Biochemist: The target is mouse interleukin-2: APTSSSTSSSTAEAQQQQQQQQQQQQHLEQLLMDLQELLSRMENYRNLKLPRMLTFKFYLPKQATELKDLQCLEDELGPLRHVLDLTQSKSFQLEDAENFISNIRVTVVKLKGSDNTFECQFDDESATVVDFLRRWIAFCQSIISTSPQ

The starting binder is a nanobody: DVQLVESGGGLVQAGGSLRLSCAASGFTFSDDYMYWGRQAPGKGREWVSGISATGSRKAYASSVKGRFTISRDNAKNTLYLQMNNLKPEDTALYYCAKRDFGAAGIGEIGPDAYWGQGTQVTVSS

Which surface are we looking at?

Structural biologist: The target site includes helical residues R52 and T55, a helical stretch from Q71 to H82, and R105 on another helix. Loops add F56, K57, Y59, F118, E119, C120 and F122. Numbering is sequential along each chain, without an antibody scheme. Every structure here, like every gain, loss or tie, is computed rather than measured.

Biochemist: Call the best design so far the parent. What does changing the binder by D31K/F101E/G102V do?

Structural biologist: The candidate scores below the start, which remains the parent. It reverses a CDR1 charge and, in CDR3, replaces an aromatic ring with an acid and a glycine with valine. Neither binder can be placed reliably on the target, so contacts cannot explain the result.

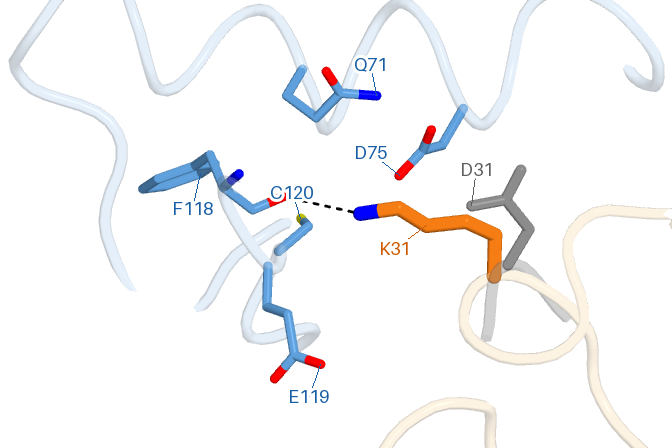
D31K near target Q71, D75 and E119, with the old binder laid onto the new pose, the old side chain gray, the new one orange and target residues blue. Throughout, dashed lines are the polar contacts of just the one model drawn; a bond that most other predictions lack is treated as absent in the text.

Biochemist: What about A53P/S56V/A103P?

Structural biologist: Predicted affinity rises sharply, and this becomes the parent. A defined pose appears. In CDR2, P53 rests against target D75 and P79, while V56 meets target D75, C120 and F122 and forms a backbone hydrogen bond with C120. In CDR3, P103 touches target T55. Proline may hold these loops in a useful shape, but this candidate alone cannot apportion the credit.

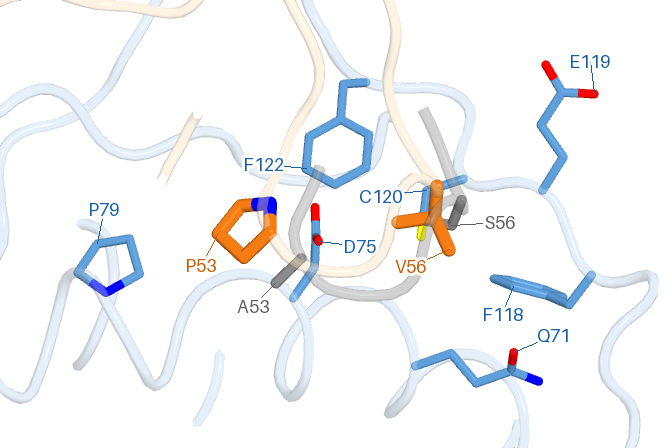
S56V and A53P with target D75, P79, C120 and F122.

Biochemist: And E108Y on that parent?

Structural biologist: Computed binding goes down. E108 in CDR3 forms a salt bridge with target K57, whereas tyrosine finds no lasting partner. Losing the charge pair may contribute, though binder Y33 also loses its packing against target E76 and P79. The glutamate stays.

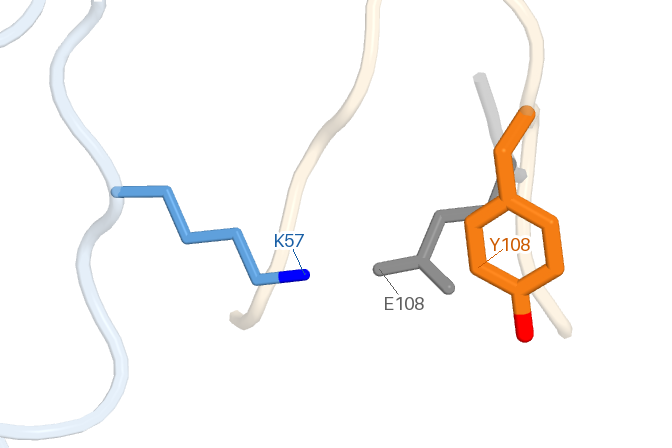
E108Y with target K57.

Biochemist: How does T54H/V56I/E108T fare?

Structural biologist: It is probably disfavored by the calculation, so the parent stands. Histidine at 54 keeps the backbone hydrogen bond to target D75 but loses the one from threonine's hydroxyl. Isoleucine at 56 reaches target Q71 and F118, giving up F122 and the backbone bond to C120. Threonine at 108 cannot replace the bridge to target K57. Any of these losses could matter.

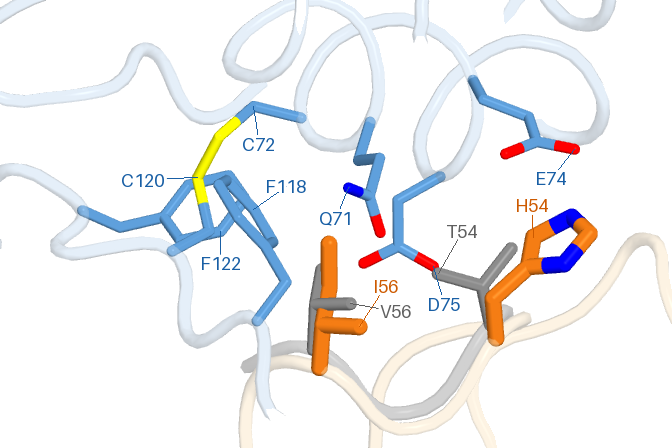
V56I and T54H with target Q71, E74, D75, F118 and C120.

Biochemist: What happens with F101V/G105Q/E108W?

Structural biologist: Predicted affinity is about level, and the parent is kept. F101 lies against target F56, while the smaller valine only grazes R52, T55 and F56. Position 105 stays peripheral, and W108 loses the salt bridge. Meanwhile binder A104 gains packing and a backbone hydrogen bond with target Y59, which may offset the losses.

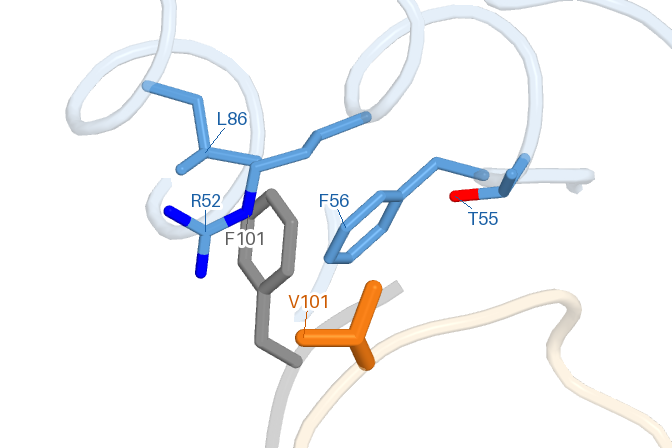
F101V with target R52, T55, F56 and L86.

Biochemist: And F101M/E108W?

Structural biologist: That scores far below the parent and is dropped. The ring against target F56 and the acid paired with target K57 are both removed, and no reliable pose remains. The previous candidate tolerates W108 and a nonaromatic residue at 101, so the contacts do not explain a fall this large.

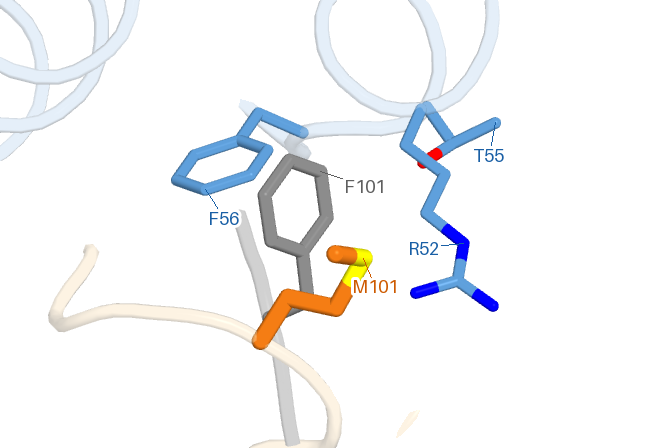
F101M near target R52, T55 and F56, with the old binder laid onto the new pose.

Biochemist: What does Y33I/T54N do?

Structural biologist: Predicted affinity falls steeply, so neither change is kept. In the parent, Y33 of CDR1 lies against target Y59, E76 and P79 and hydrogen-bonds to E76, while T54 bonds to target D75. Isoleucine has neither ring nor hydroxyl, and asparagine places its polar atoms differently from threonine. The candidate has no dependable pose. Hydroxyls seem to suit this acidic patch, although the changes cannot be separated.

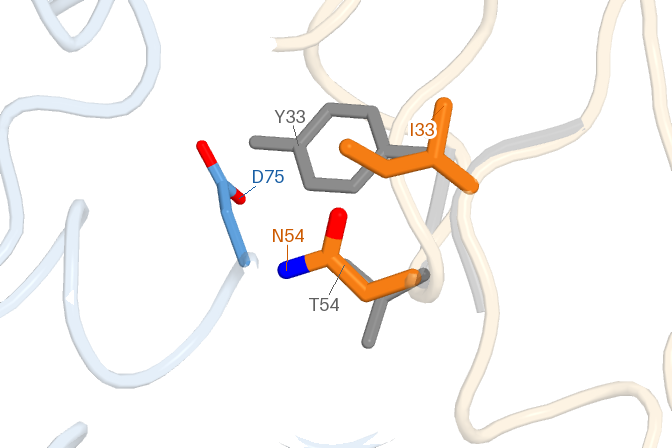
Y33I and T54N near target D75, with the old binder laid onto the new pose.

Biochemist: How about V56S/P103G?

Structural biologist: Computed binding is essentially unchanged, and the parent stays. Serine preserves the backbone bond to target C120 and adds a hydrogen bond to D75. Glycine trades proline's contact with target T55 for a backbone bond to K57. Neither V56 nor P103 appears indispensable, perhaps because polar contacts replace the lost packing.

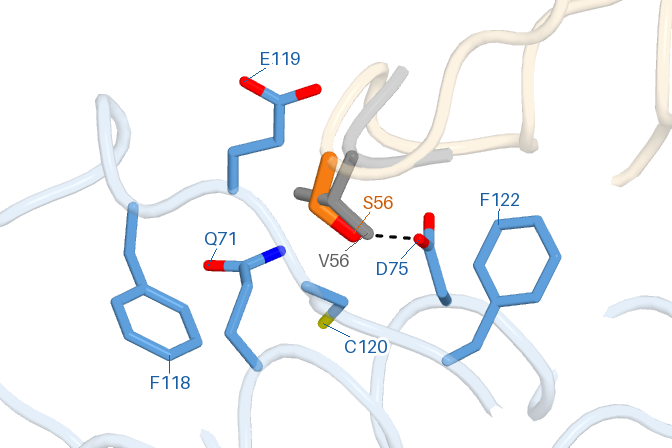
V56S with target Q71, D75, C120 and F122.

Biochemist: And R57F, also in CDR2?

Structural biologist: It roughly ties with the parent and is not adopted. Arginine lies against target Y59 and F122, hydrogen-bonds to the backbone of F122 and D123, and pairs with D124. Phenylalanine keeps only the packing, which suggests that nonpolar contact is this position's main job. Binder E108 also loses its bridge to target K57, without a net penalty.

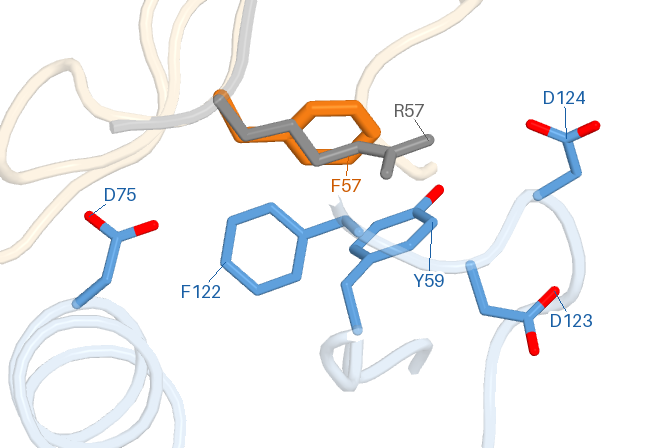
R57F with target Y59, F122, D123 and D124.

Biochemist: What does P53A do?

Structural biologist: It is strongly disfavored by the calculation, so proline stays. Alanine makes a backbone hydrogen bond to target D75 but loses the ring's packing against D75 and P79. The effect spreads to binder D31, which loses contact with target G78 and its salt bridge to R81. This reversal isolates P53 as important, plausibly because it both fits the helix surface and stiffens CDR2.

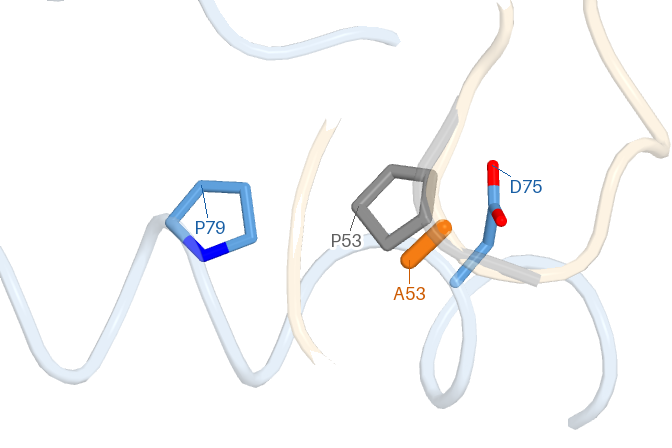
P53A with target D75 and P79.

Biochemist: What about F101Y/P103D?

Structural biologist: Computed binding goes up, giving a new parent. The ring at 101 shifts from target F56 to R52 and L86. D103 gives up proline's contact with target T55 for a backbone hydrogen bond to K57, and binder G102 now bonds to K57's backbone. Removing proline may free CDR3 to align with this loop, though the tyrosine could also be responsible.

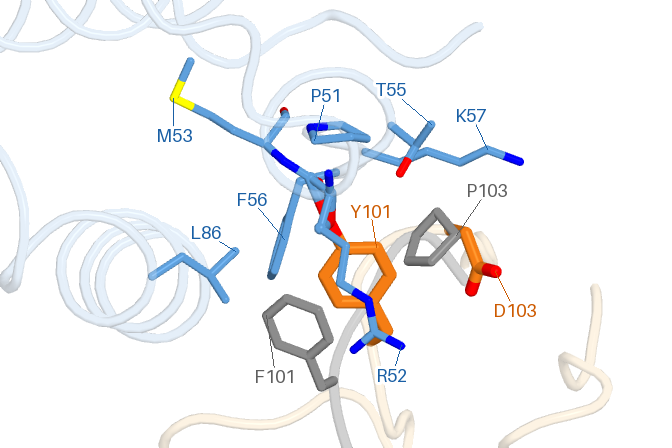
F101Y and P103D with target R52, T55, F56, K57 and L86.

Biochemist: And K58Y/Y101W/G105M?

Structural biologist: Predicted affinity falls, and the parent holds. Y58 packs and hydrogen-bonds with target E119, which lysine only brushes, and M105 makes firmer contact with target K57 than glycine does. But W101 keeps target R52 while losing L86, and binder Y33, P53 and T54 lose packing against target E76, D75 and E74, respectively. Those losses may outweigh the additions.

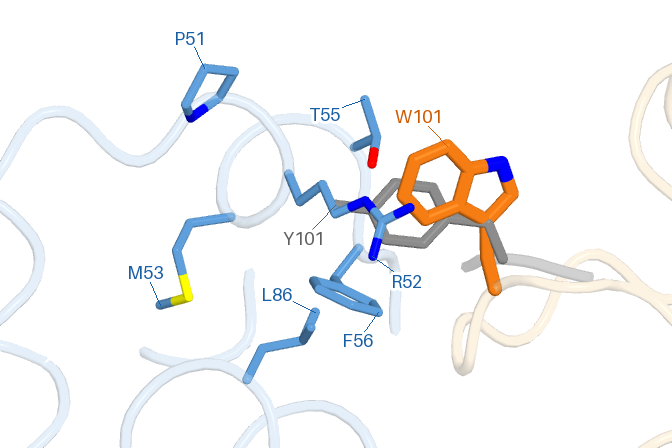
Y101W with target R52, F56 and L86.

Biochemist: How does R57M fare?

Structural biologist: It scores above the parent and replaces it. In this background, arginine touches target Y59 and F122 without its earlier polar bonds. Methionine keeps those contacts and adds C120, while binder I106 gains contact with target F122. A flexible, uncharged chain probably suits this nonpolar patch better than an unpaired charge. Phenylalanine's tie comes in a different parent, where arginine still has polar partners.

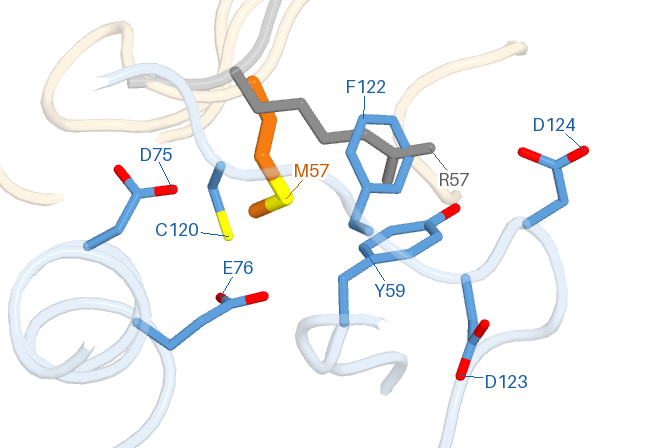
R57M with target Y59, C120 and F122.

Biochemist: What happens with D31W/G102I/D103E?

Structural biologist: Computed binding goes down a long way, and the changes are discarded. W31 touches target L77 and G78 but forfeits aspartate's salt bridges to R81 and R105. I102 keeps its backbone bond and adds packing with target F56, F58, P79 and V83. E103 exchanges the backbone bond to target K57 for a salt bridge to R52 and contacts with T55 and F56. Binder D32, Y33 and P53 all lose contacts, so the CDR3 gains apparently cannot repay the disruption along the helix.

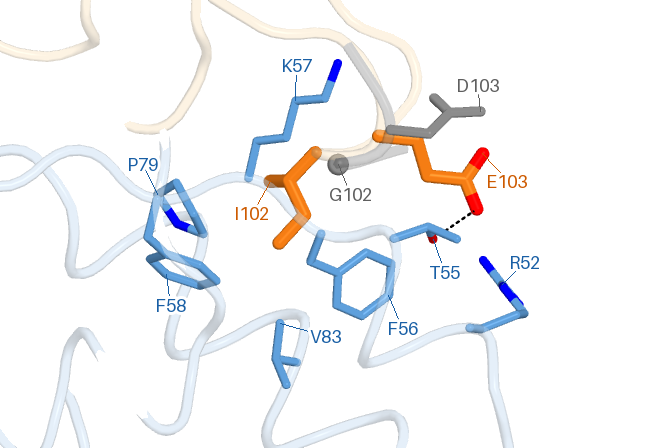
G102I and D103E with target R52, T55, F56, F58, P79 and V83.

Biochemist: And G102H/G105P/I106S?

Structural biologist: The calculation heavily disfavors it, and the parent remains. H102 loses glycine's backbone bond to target K57. Position 106 leaves target Y59 and F122 for S102, N103 and V106, while binder P105 skims target N99 and S102. The binder sits in a different pose, possibly because CDR3 has lost its anchors, but no single change can be blamed.

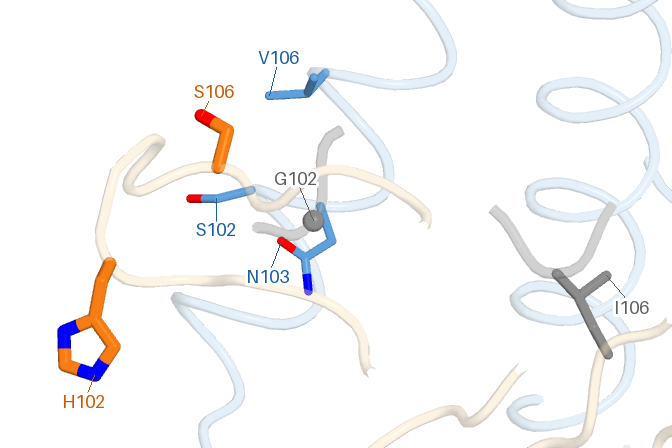
I106S and G102H near target S102, N103 and V106, with the old binder laid onto the new pose.

Biochemist: Which design comes out best overall?

Structural biologist: The one carrying A53P/S56V/R57M/F101Y/A103D relative to the start. Its predicted affinity is far higher, and its interface is confidently modelled.

Its sequence is: DVQLVESGGGLVQAGGSLRLSCAASGFTFSDDYMYWGRQAPGKGREWVSGISPTGVMKAYASSVKGRFTISRDNAKNTLYLQMNNLKPEDTALYYCAKRDYGDAGIGEIGPDAYWGQGTQVTVSS

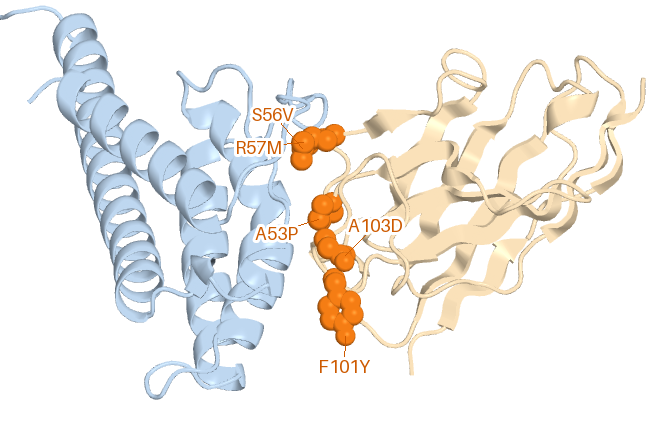
The whole final complex, with the target pale blue, the binder pale orange and side chains that differ from the start as orange spheres.

Biochemist: So what does this target want from a binder?

Structural biologist: Along the helix, the predictions favor proline at binder position 53, against target D75 and P79. They also favor keeping hydroxyls at 52, 54 and 33 for target D75 and E76, and an acid at 31 for target R81 and R105, though that rests on contacts and combined changes.

At the target loops, they favor methionine at 57 and isoleucine at 106 against Y59 and F122, and a compact residue at 56 that preserves the backbone bond to C120. In CDR3, the preferred combination has tyrosine at 101 against target R52, with G102 and D103 bonding through their backbones to target K57. E108 seems worth keeping, although its salt bridge is sometimes dispensable.

The predictions argue against removing P53, stripping the polar groups facing the helix, or adding bulk that wins local contacts while loosening those of CDR1 and CDR2.